Design review of an antibody Fv against single-stranded DNA-binding protein

The Fv covered a surface of single-stranded DNA-binding protein built from beta strands and their connecting loops, where exposed arginines bordered a hydrophobic patch. All structures and binding outcomes here were computed, not measured.

Target sequence: MNLNKAILVGRLTQDPQSRSLPSGQSVVSFGLATGRFYTDKNGEKKQQTEFHNIVMFGKLAEIASQYLTKGSLALIEGRLQTRSWQDSSGNQRWRTEIIAERLQLGPKSAGKVTPATASEQKSPKEEIPIIEEKEIDVKDIPF

Starting design: VH: QVQLVQSGAEVKKPGSSVKVSCKASGGTFTDYSDHWVRQAPGQGLEWIGRIANSDGYTNYNQKFKGRATITADKSTSTAYMELSSLRSEDTAVYYCARDDELLFGNLFYWGQGTLVTVSS VL: QIQLTQSPSSLSASVGDRVTITCSASSSVSVVYWYQQKPGKAPKAWIYYSNTADSGVPSRFSGSGSGTDYTLTISSLQPEDFATYYCQQDYRGLTTFGGGTKVEIK

The predicted pose of the binder on its target:
């Protein structure tokens, strides 16, 4: 029995970096920050942040490039892959990436502008759309 | 749009050296690593080595260590592979291929190949 | 140092046949990549990250596997699929190719 799954909700640490491959396939990469809050033994509230590397292909990549920016909230489901190489100083390096299989866009908290300052929001709890690799047309994604 | 154009075919004598060039256009040269792969007639692909264009770091197939030298010139967007002490078994098509640092390990871009013939 | 052994080294098949090509690594690898090469041409990236097909690769091609054992499957062979297929891996900056599998028309 084998399972390789990561499920993360967090905020982008940078705008997606995108490329087009010779075939025309889209690829994006970005960082995702997840937070953990806890109370230590002295009763003080603390925060721990973890950073994750996300890679997306195809339709997910197109959607991410079009709709996500630094600070955007997203849910990512994917599989873990660890790559290794030797850098220019001879040091061994590793990079663990999440190869995304599903993307859910968070509320429009990515924007610096708050249209809700027009004082009329539809709902701060807008349903987060689920987008699977190559299953959803970008036209069907709610904002 | 990265394109790789290699230098023309060469005929060499045993004991000599050959230097093949690979000129890139498109993309930012330092975002990629350039690999060299050869294919003898009727045979499979054989990796020679690579250079990271960002800092010049190289890795070589142990089989070619001491004979192969891979370099890059950022100012001309050109990678080079020099193979010394040539033998008849070095007759092959030599390809440059490029991986993208976002997709480390994938050789998505290939040059057209350079035939090197080693004969007396 | 990781060696990749492809099997079979060649095969003959008819249009419509299901074809399976294996790639076995001498020690565990995280992913393999697959290339298609036609005679006289440079290889083309075909499957990456073990199971992600490049754009334009027909849906009849699929990749699978983990650890030391990987496969490339063609569910219904077509005339344009007759080519040589290579697997490849990269570990610590050292790249290895499999020996190739030539797929020929019967």

Binder residues are marked HC (heavy chain) or LC (light chain), and unmarked residues belong to the target. Numbering is sequential along each chain.

Initially, HC Asp31 and HC Asp100 formed salt bridges with Arg19, while HC Leu103 lay against Leu21, Val27 and Phe57. LC Tyr48 and LC Tyr49 also met Phe57.

Trial 1 changed HC tyrosine 32 to phenylalanine and HC aspartate 100 to isoleucine, and predicted affinity came out behind the starting design. The variant could not be placed reliably. HC Tyr32 had only grazed Arg19, so losing the charge of HC Asp100 seemed the likelier cause.

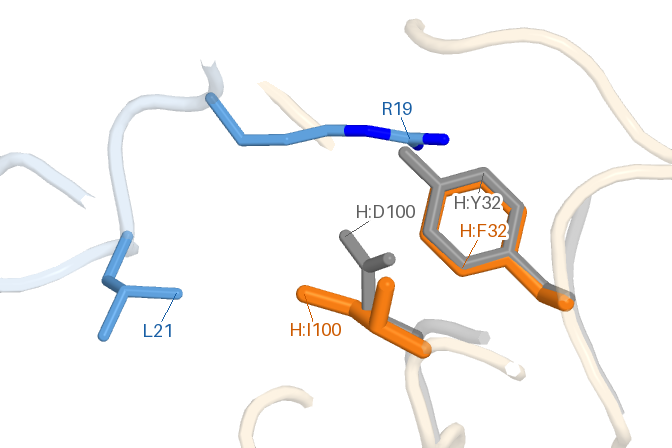
HC aspartate 100 to isoleucine and HC tyrosine 32 to phenylalanine, overlaid on the earlier pose near Arg19 and Leu21 (old side chains gray, new orange, target blue). Throughout, dashed lines are the polar contacts of just the one model drawn; the description keeps to bonds found in a majority of the models.

Trial 2 changed HC alanine 52 to histidine, HC leucine 102 to isoleucine and LC serine 30 to glutamate, and predicted affinity rose. HC Ile102 reached Gln17 and Ser18 as well as Arg19, and HC His52 brushed Gln86. Where serine had bonded to the Thr82 backbone, the longer LC Glu30 lay along Thr82 to Ser84 and hydrogen-bonded to Ser84. Broader strand coverage probably helped, and this variant became the current lead.

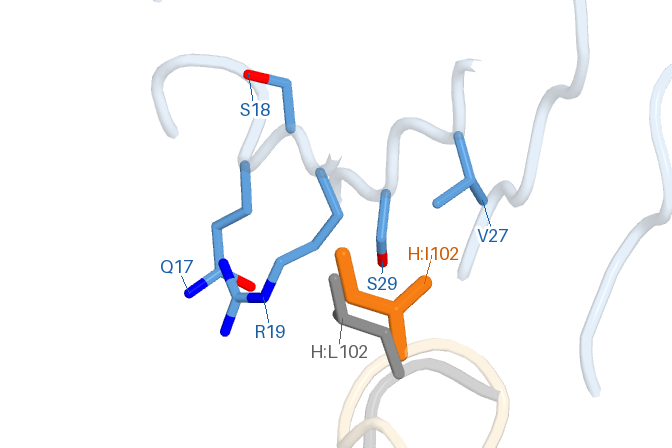
HC leucine 102 to isoleucine, beside Gln17, Ser18 and Arg19.

Trial 3 checked HC tyrosine 57 to phenylalanine, LC valine 31 to isoleucine, LC tyrosine 49 to valine and LC aspartate 90 to lysine in silico, and looked like a large downgrade. No dependable pose emerged. LC Tyr49 had covered Phe57 and Ile99 while hydrogen-bonding to Arg83 and Glu97, a double role that a short, nonpolar valine presumably could not fill.

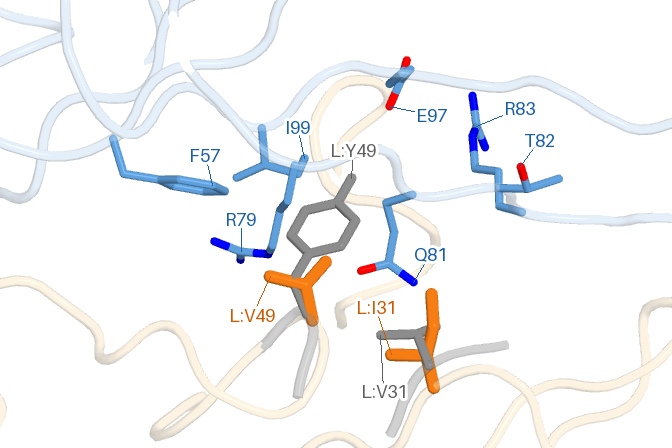
LC tyrosine 49 to valine and LC valine 31 to isoleucine, near Phe57, Gln81 and Arg83.

Under trial 4, HC aspartate 55 to threonine and LC threonine 52 to isoleucine, modelled binding was better. HC Thr55 hydrogen-bonded to the backbone of Ser88, a residue the aspartate had scarcely reached. LC Ile52 stayed against Phe57, perhaps suiting its nonpolar ring better. HC His52 took over a Gln86 hydrogen bond from HC Tyr57. Both changes were kept.

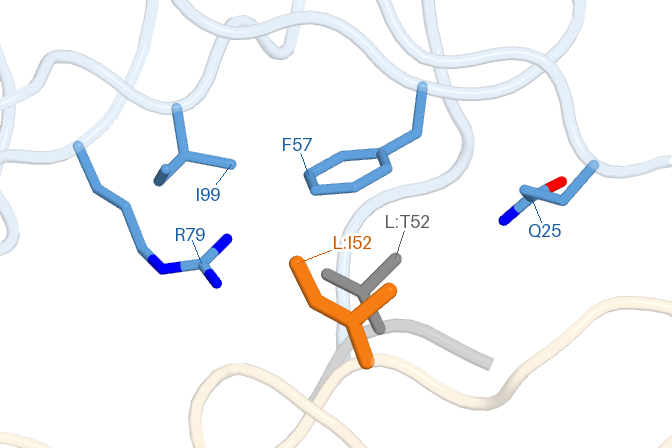
LC threonine 52 to isoleucine, beside Phe57 and Arg79.

Trial 5 changed HC aspartate 31 to asparagine, HC tyrosine 109 to glycine and LC isoleucine 52 to threonine, leaving computed affinity diminished versus the current lead. The neutral asparagine lost the Arg19 salt bridge, and glycine gave up most contact with Pro22. A hydrogen bond from LC Thr52 to Arg79 apparently did not compensate.

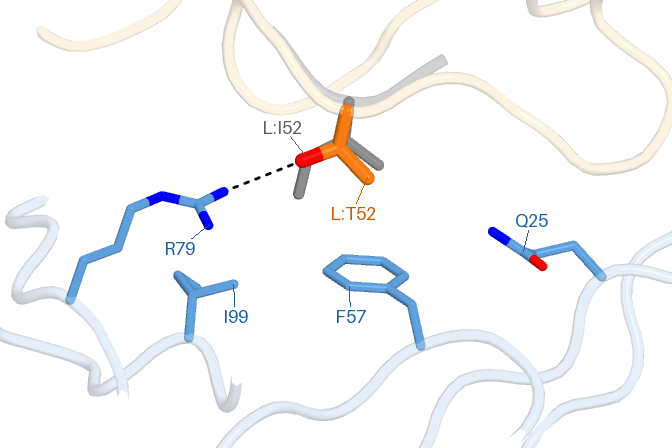
LC isoleucine 52 to threonine, beside Phe57 and Arg79.

For trial 6, HC arginine 50 to tyrosine, HC tyrosine 109 to phenylalanine and LC tyrosine 49 to glutamine, predicted binding was much lower. With no trustworthy pose, the cause stayed uncertain, though losing the ring that covered Gln81, Arg83 and Ile99 again pointed to LC Tyr49.

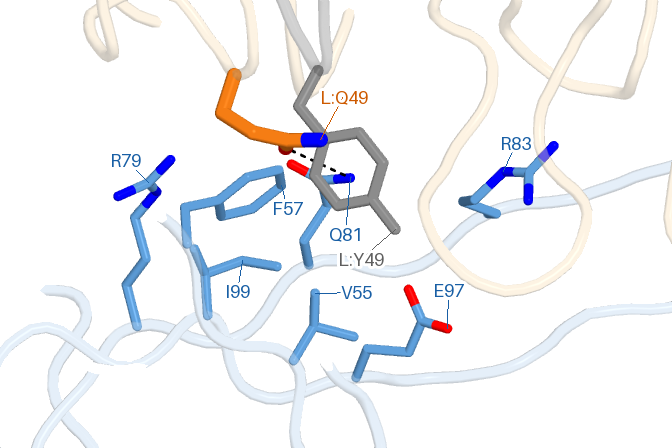
LC tyrosine 49 to glutamine, among Arg83, Glu97 and Ile99.

Trial 7 changed LC aspartate 54 and LC serine 55 both to leucine, and expected affinity came out behind the current lead. Both positions lost Ser23, including the aspartate's hydrogen bond, and HC Ile102 lost some strand packing. This polar turn seemed a poor setting for hydrophobic side chains.

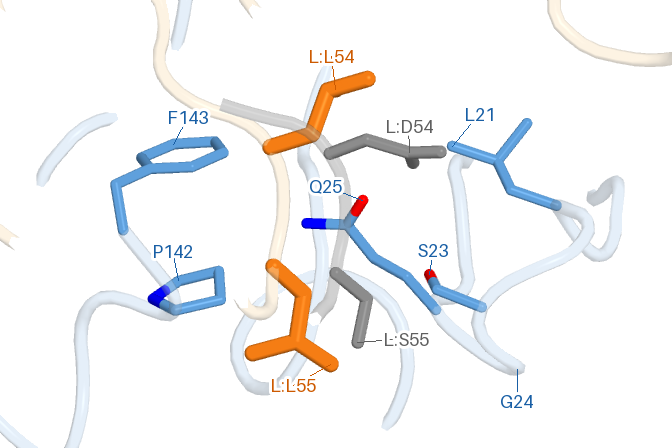
LC aspartate 54 and LC serine 55 to leucine, near Ser23 and Gln25.

Trial 8 changed HC histidine 52 to alanine, HC threonine 55 to aspartate, LC glutamate 30 to serine and LC arginine 92 to glycine, and modelled affinity fell. HC Ala52 lost Gln86 and Ser88, LC Ser30 lost the Ser84 hydrogen bond, and LC Gly92 no longer rested on Gln92. The smaller side chains probably covered too little surface.

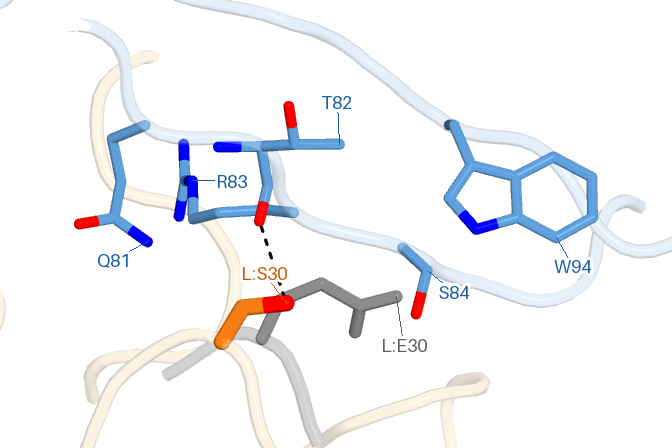
LC glutamate 30 to serine, along Gln81 to Ser84.

Trial 9 checked HC serine 54 to threonine, HC leucine 103 to isoleucine, HC tyrosine 109 to glycine and LC tyrosine 48 to tryptophan in silico, and looked like a steep downgrade. The placement was unresolved. HC Leu103 and LC Tyr48 had both touched Phe57, so altered branching or added bulk may have spoiled that fit.

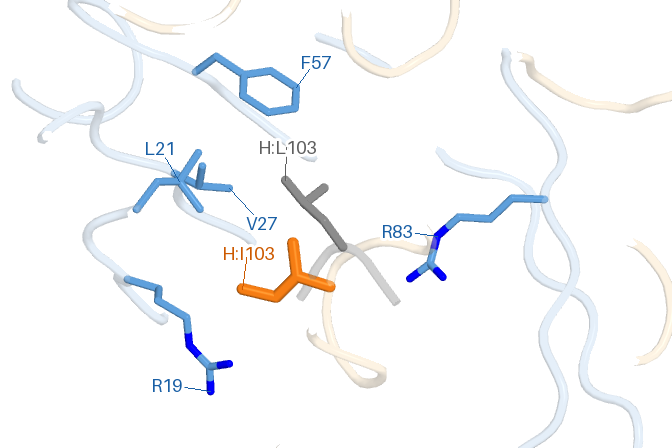
HC leucine 103 to isoleucine, near Val27 and Phe57.

Under trial 10, HC histidine 52 to glutamine, LC glutamate 30 to isoleucine and LC isoleucine 52 to leucine, predicted binding was far worse. Isoleucine could not supply the glutamate's hydrogen bond to Ser84, but no reliable structure was available to explain the drop.

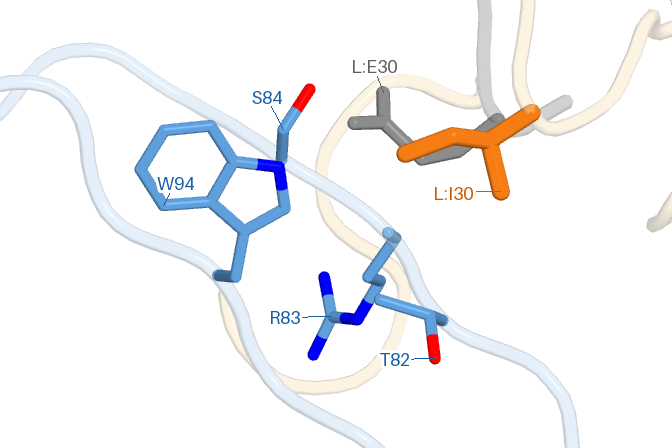
LC glutamate 30 to isoleucine, beside Arg83 and Ser84.

Trial 11 changed HC threonine 55 to asparagine, HC isoleucine 102 to methionine and LC aspartate 54 to glutamate, leaving computed affinity greatly diminished. HC Met102 gained Ser29 but lost Ser18 and a backbone bond to Arg83. HC Asn55 and LC Glu54 still bonded to Ser88 and Ser23 respectively, while hydrogen bonds to Gln25 and Gln86 disappeared elsewhere. These shifts only partly explained so large a drop.

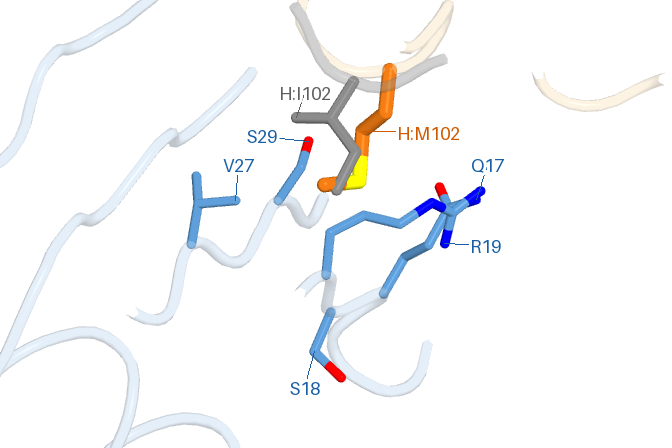
HC isoleucine 102 to methionine, near Ser18, Arg19 and Ser29.

For trial 12, HC phenylalanine 104 to proline, LC asparagine 51 to aspartate, LC serine 55 to glutamine and LC arginine 92 to phenylalanine, predicted binding was higher. LC Asp51 turned a hydrogen bond with Arg79 into a salt bridge, and LC Phe92 spread beyond Gln92 onto Ser84 and Trp94. HC Pro104 traded Trp85 for Arg83, and LC Gln55 traded Ser23 for Gly24. Better charge matching plausibly contributed, and all four changes entered the current lead.

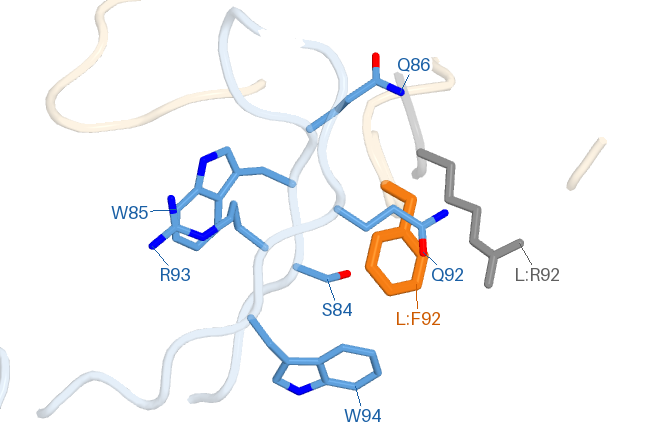
LC arginine 92 to phenylalanine, near Ser84, Gln92 and Trp94.

Trial 13 changed HC glutamate 101 to lysine, LC glutamine 55 to serine and LC phenylalanine 92 to aspartate, and expected affinity came out about even. HC Lys101 lost the bonds to Gln17 and Arg19, LC Asp92 lost the ring's packing, and LC Ser55 returned to Ser23. New hydrogen bonds to Gln86 and Ser84 elsewhere may have compensated. The changes were not kept.

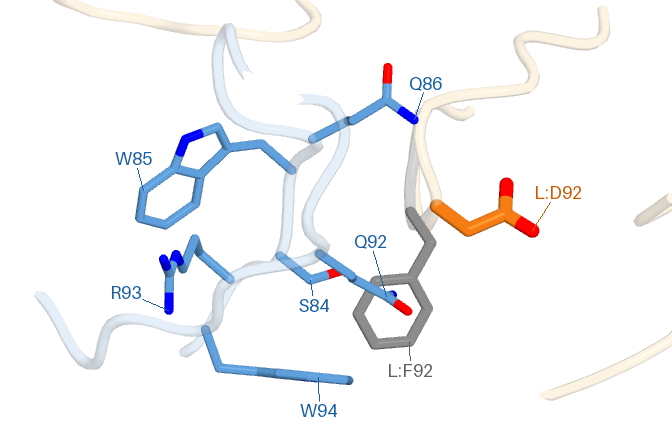
LC phenylalanine 92 to aspartate, near Gln86, Gln92 and Trp94.

Trial 14 changed HC glutamate 101 to glutamine, LC aspartate 51 to isoleucine and LC glycine 93 to alanine, and modelled affinity fell. Salt bridges to Arg19 and Arg79 were lost, while LC Ala93 settled against Gln86. Since trial 13 had tolerated losing HC Glu101, placing a nonpolar group against Arg79 seemed the likelier cost.

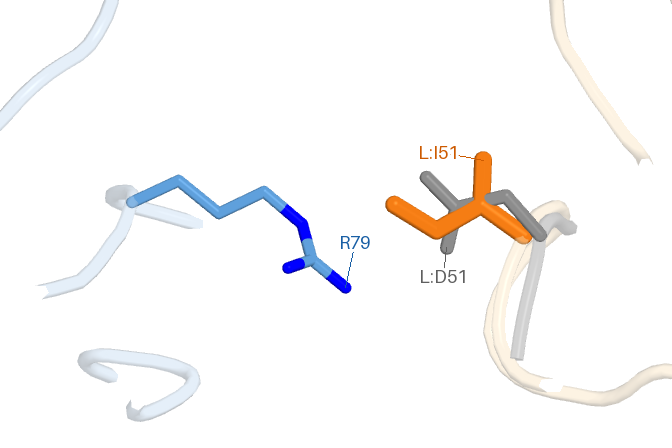
LC aspartate 51 to isoleucine, beside Arg79.

Trial 15 checked HC histidine 52 to alanine, LC aspartate 51 to asparagine, LC glutamine 55 to serine and LC phenylalanine 92 to glycine in silico, and looked like a downgrade. HC Ala52 lost Asp87 and LC Gly92 lost Trp94. The Arg79 salt bridge reverted to a hydrogen bond and HC Asp31 lost its bridge to Arg19, so weaker charge pairing may have contributed.

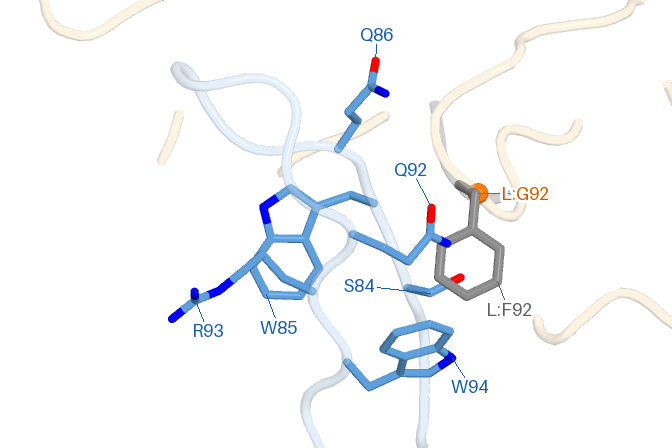
LC phenylalanine 92 to glycine, near Ser84 and Trp94.

Under trial 16, HC histidine 52 to alanine, HC isoleucine 102 to methionine, LC aspartate 54 to glutamate and LC phenylalanine 92 to glycine, predicted binding was far worse. Packing against Asp87 and Trp94 went again, and HC Met102 lost Ser18 and Val28, although LC Glu54 held Ser23. The methionine and glutamate also featured in trial 11, casting suspicion on the pair without separating them.

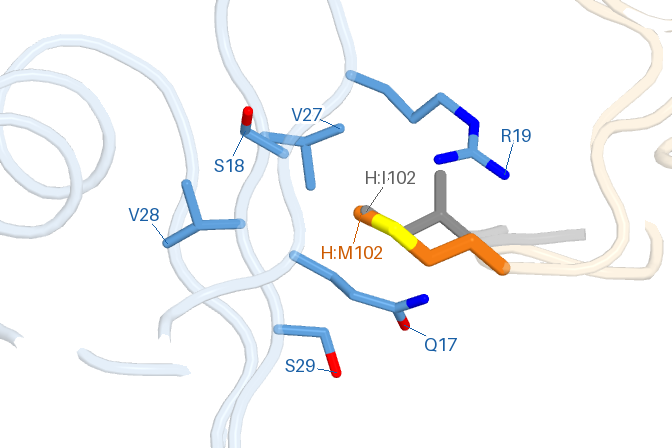
HC isoleucine 102 to methionine, near Ser18, Arg19 and Val28.

The best design came from trial 12 and carried the changes of trials 2, 4 and 12. Its predicted binding was far better than the start's, with moderate confidence in the interface.

Final design: VH: QVQLVQSGAEVKKPGSSVKVSCKASGGTFTDYSDHWVRQAPGQGLEWIGRIHNSTGYTNYNQKFKGRATITADKSTSTAYMELSSLRSEDTAVYYCARDDEILPGNLFYWGQGTLVTVSS VL: QIQLTQSPSSLSASVGDRVTITCSASSSVEVVYWYQQKPGKAPKAWIYYSDIADQGVPSRFSGSGSGTDYTLTISSLQPEDFATYYCQQDYFGLTTFGGGTKVEIK

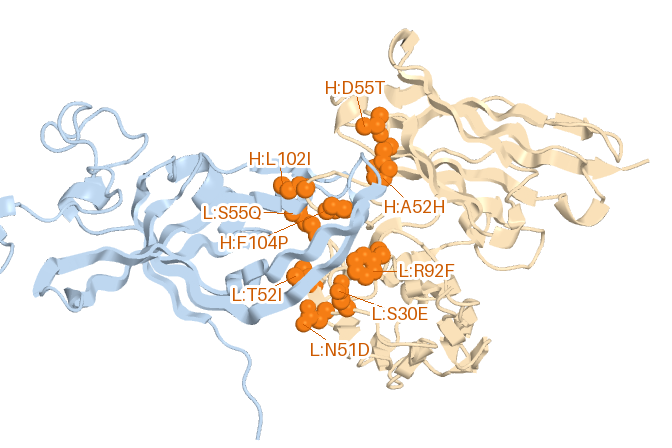
The final complex, with the target pale blue, the binder pale orange and side chains differing from the start as orange spheres.

No change was tested alone, so individual preferences remained inferences. The predictions favored acids facing the target's arginines, with HC Asp31 and HC Asp100 at Arg19 and LC Asp51 at Arg79. They favored branched hydrophobic side chains on the strands (HC Ile102, HC Leu103 and LC Ile52), alongside LC Tyr48 and LC Tyr49, which combined packing with hydrogen bonds. Polar residues suited the edges: LC Glu30 at Ser84, LC Asp54 at Ser23, and HC His52 and HC Thr55 at Ser88. HC Glu101 and LC Phe92 appeared more negotiable, although every variant with LC Gly92 fell behind. The predictions argued against replacing LC Tyr49, neutralizing the three arginine-facing acids, putting leucines against the Ser23 turn, or combining HC Met102 with LC Glu54.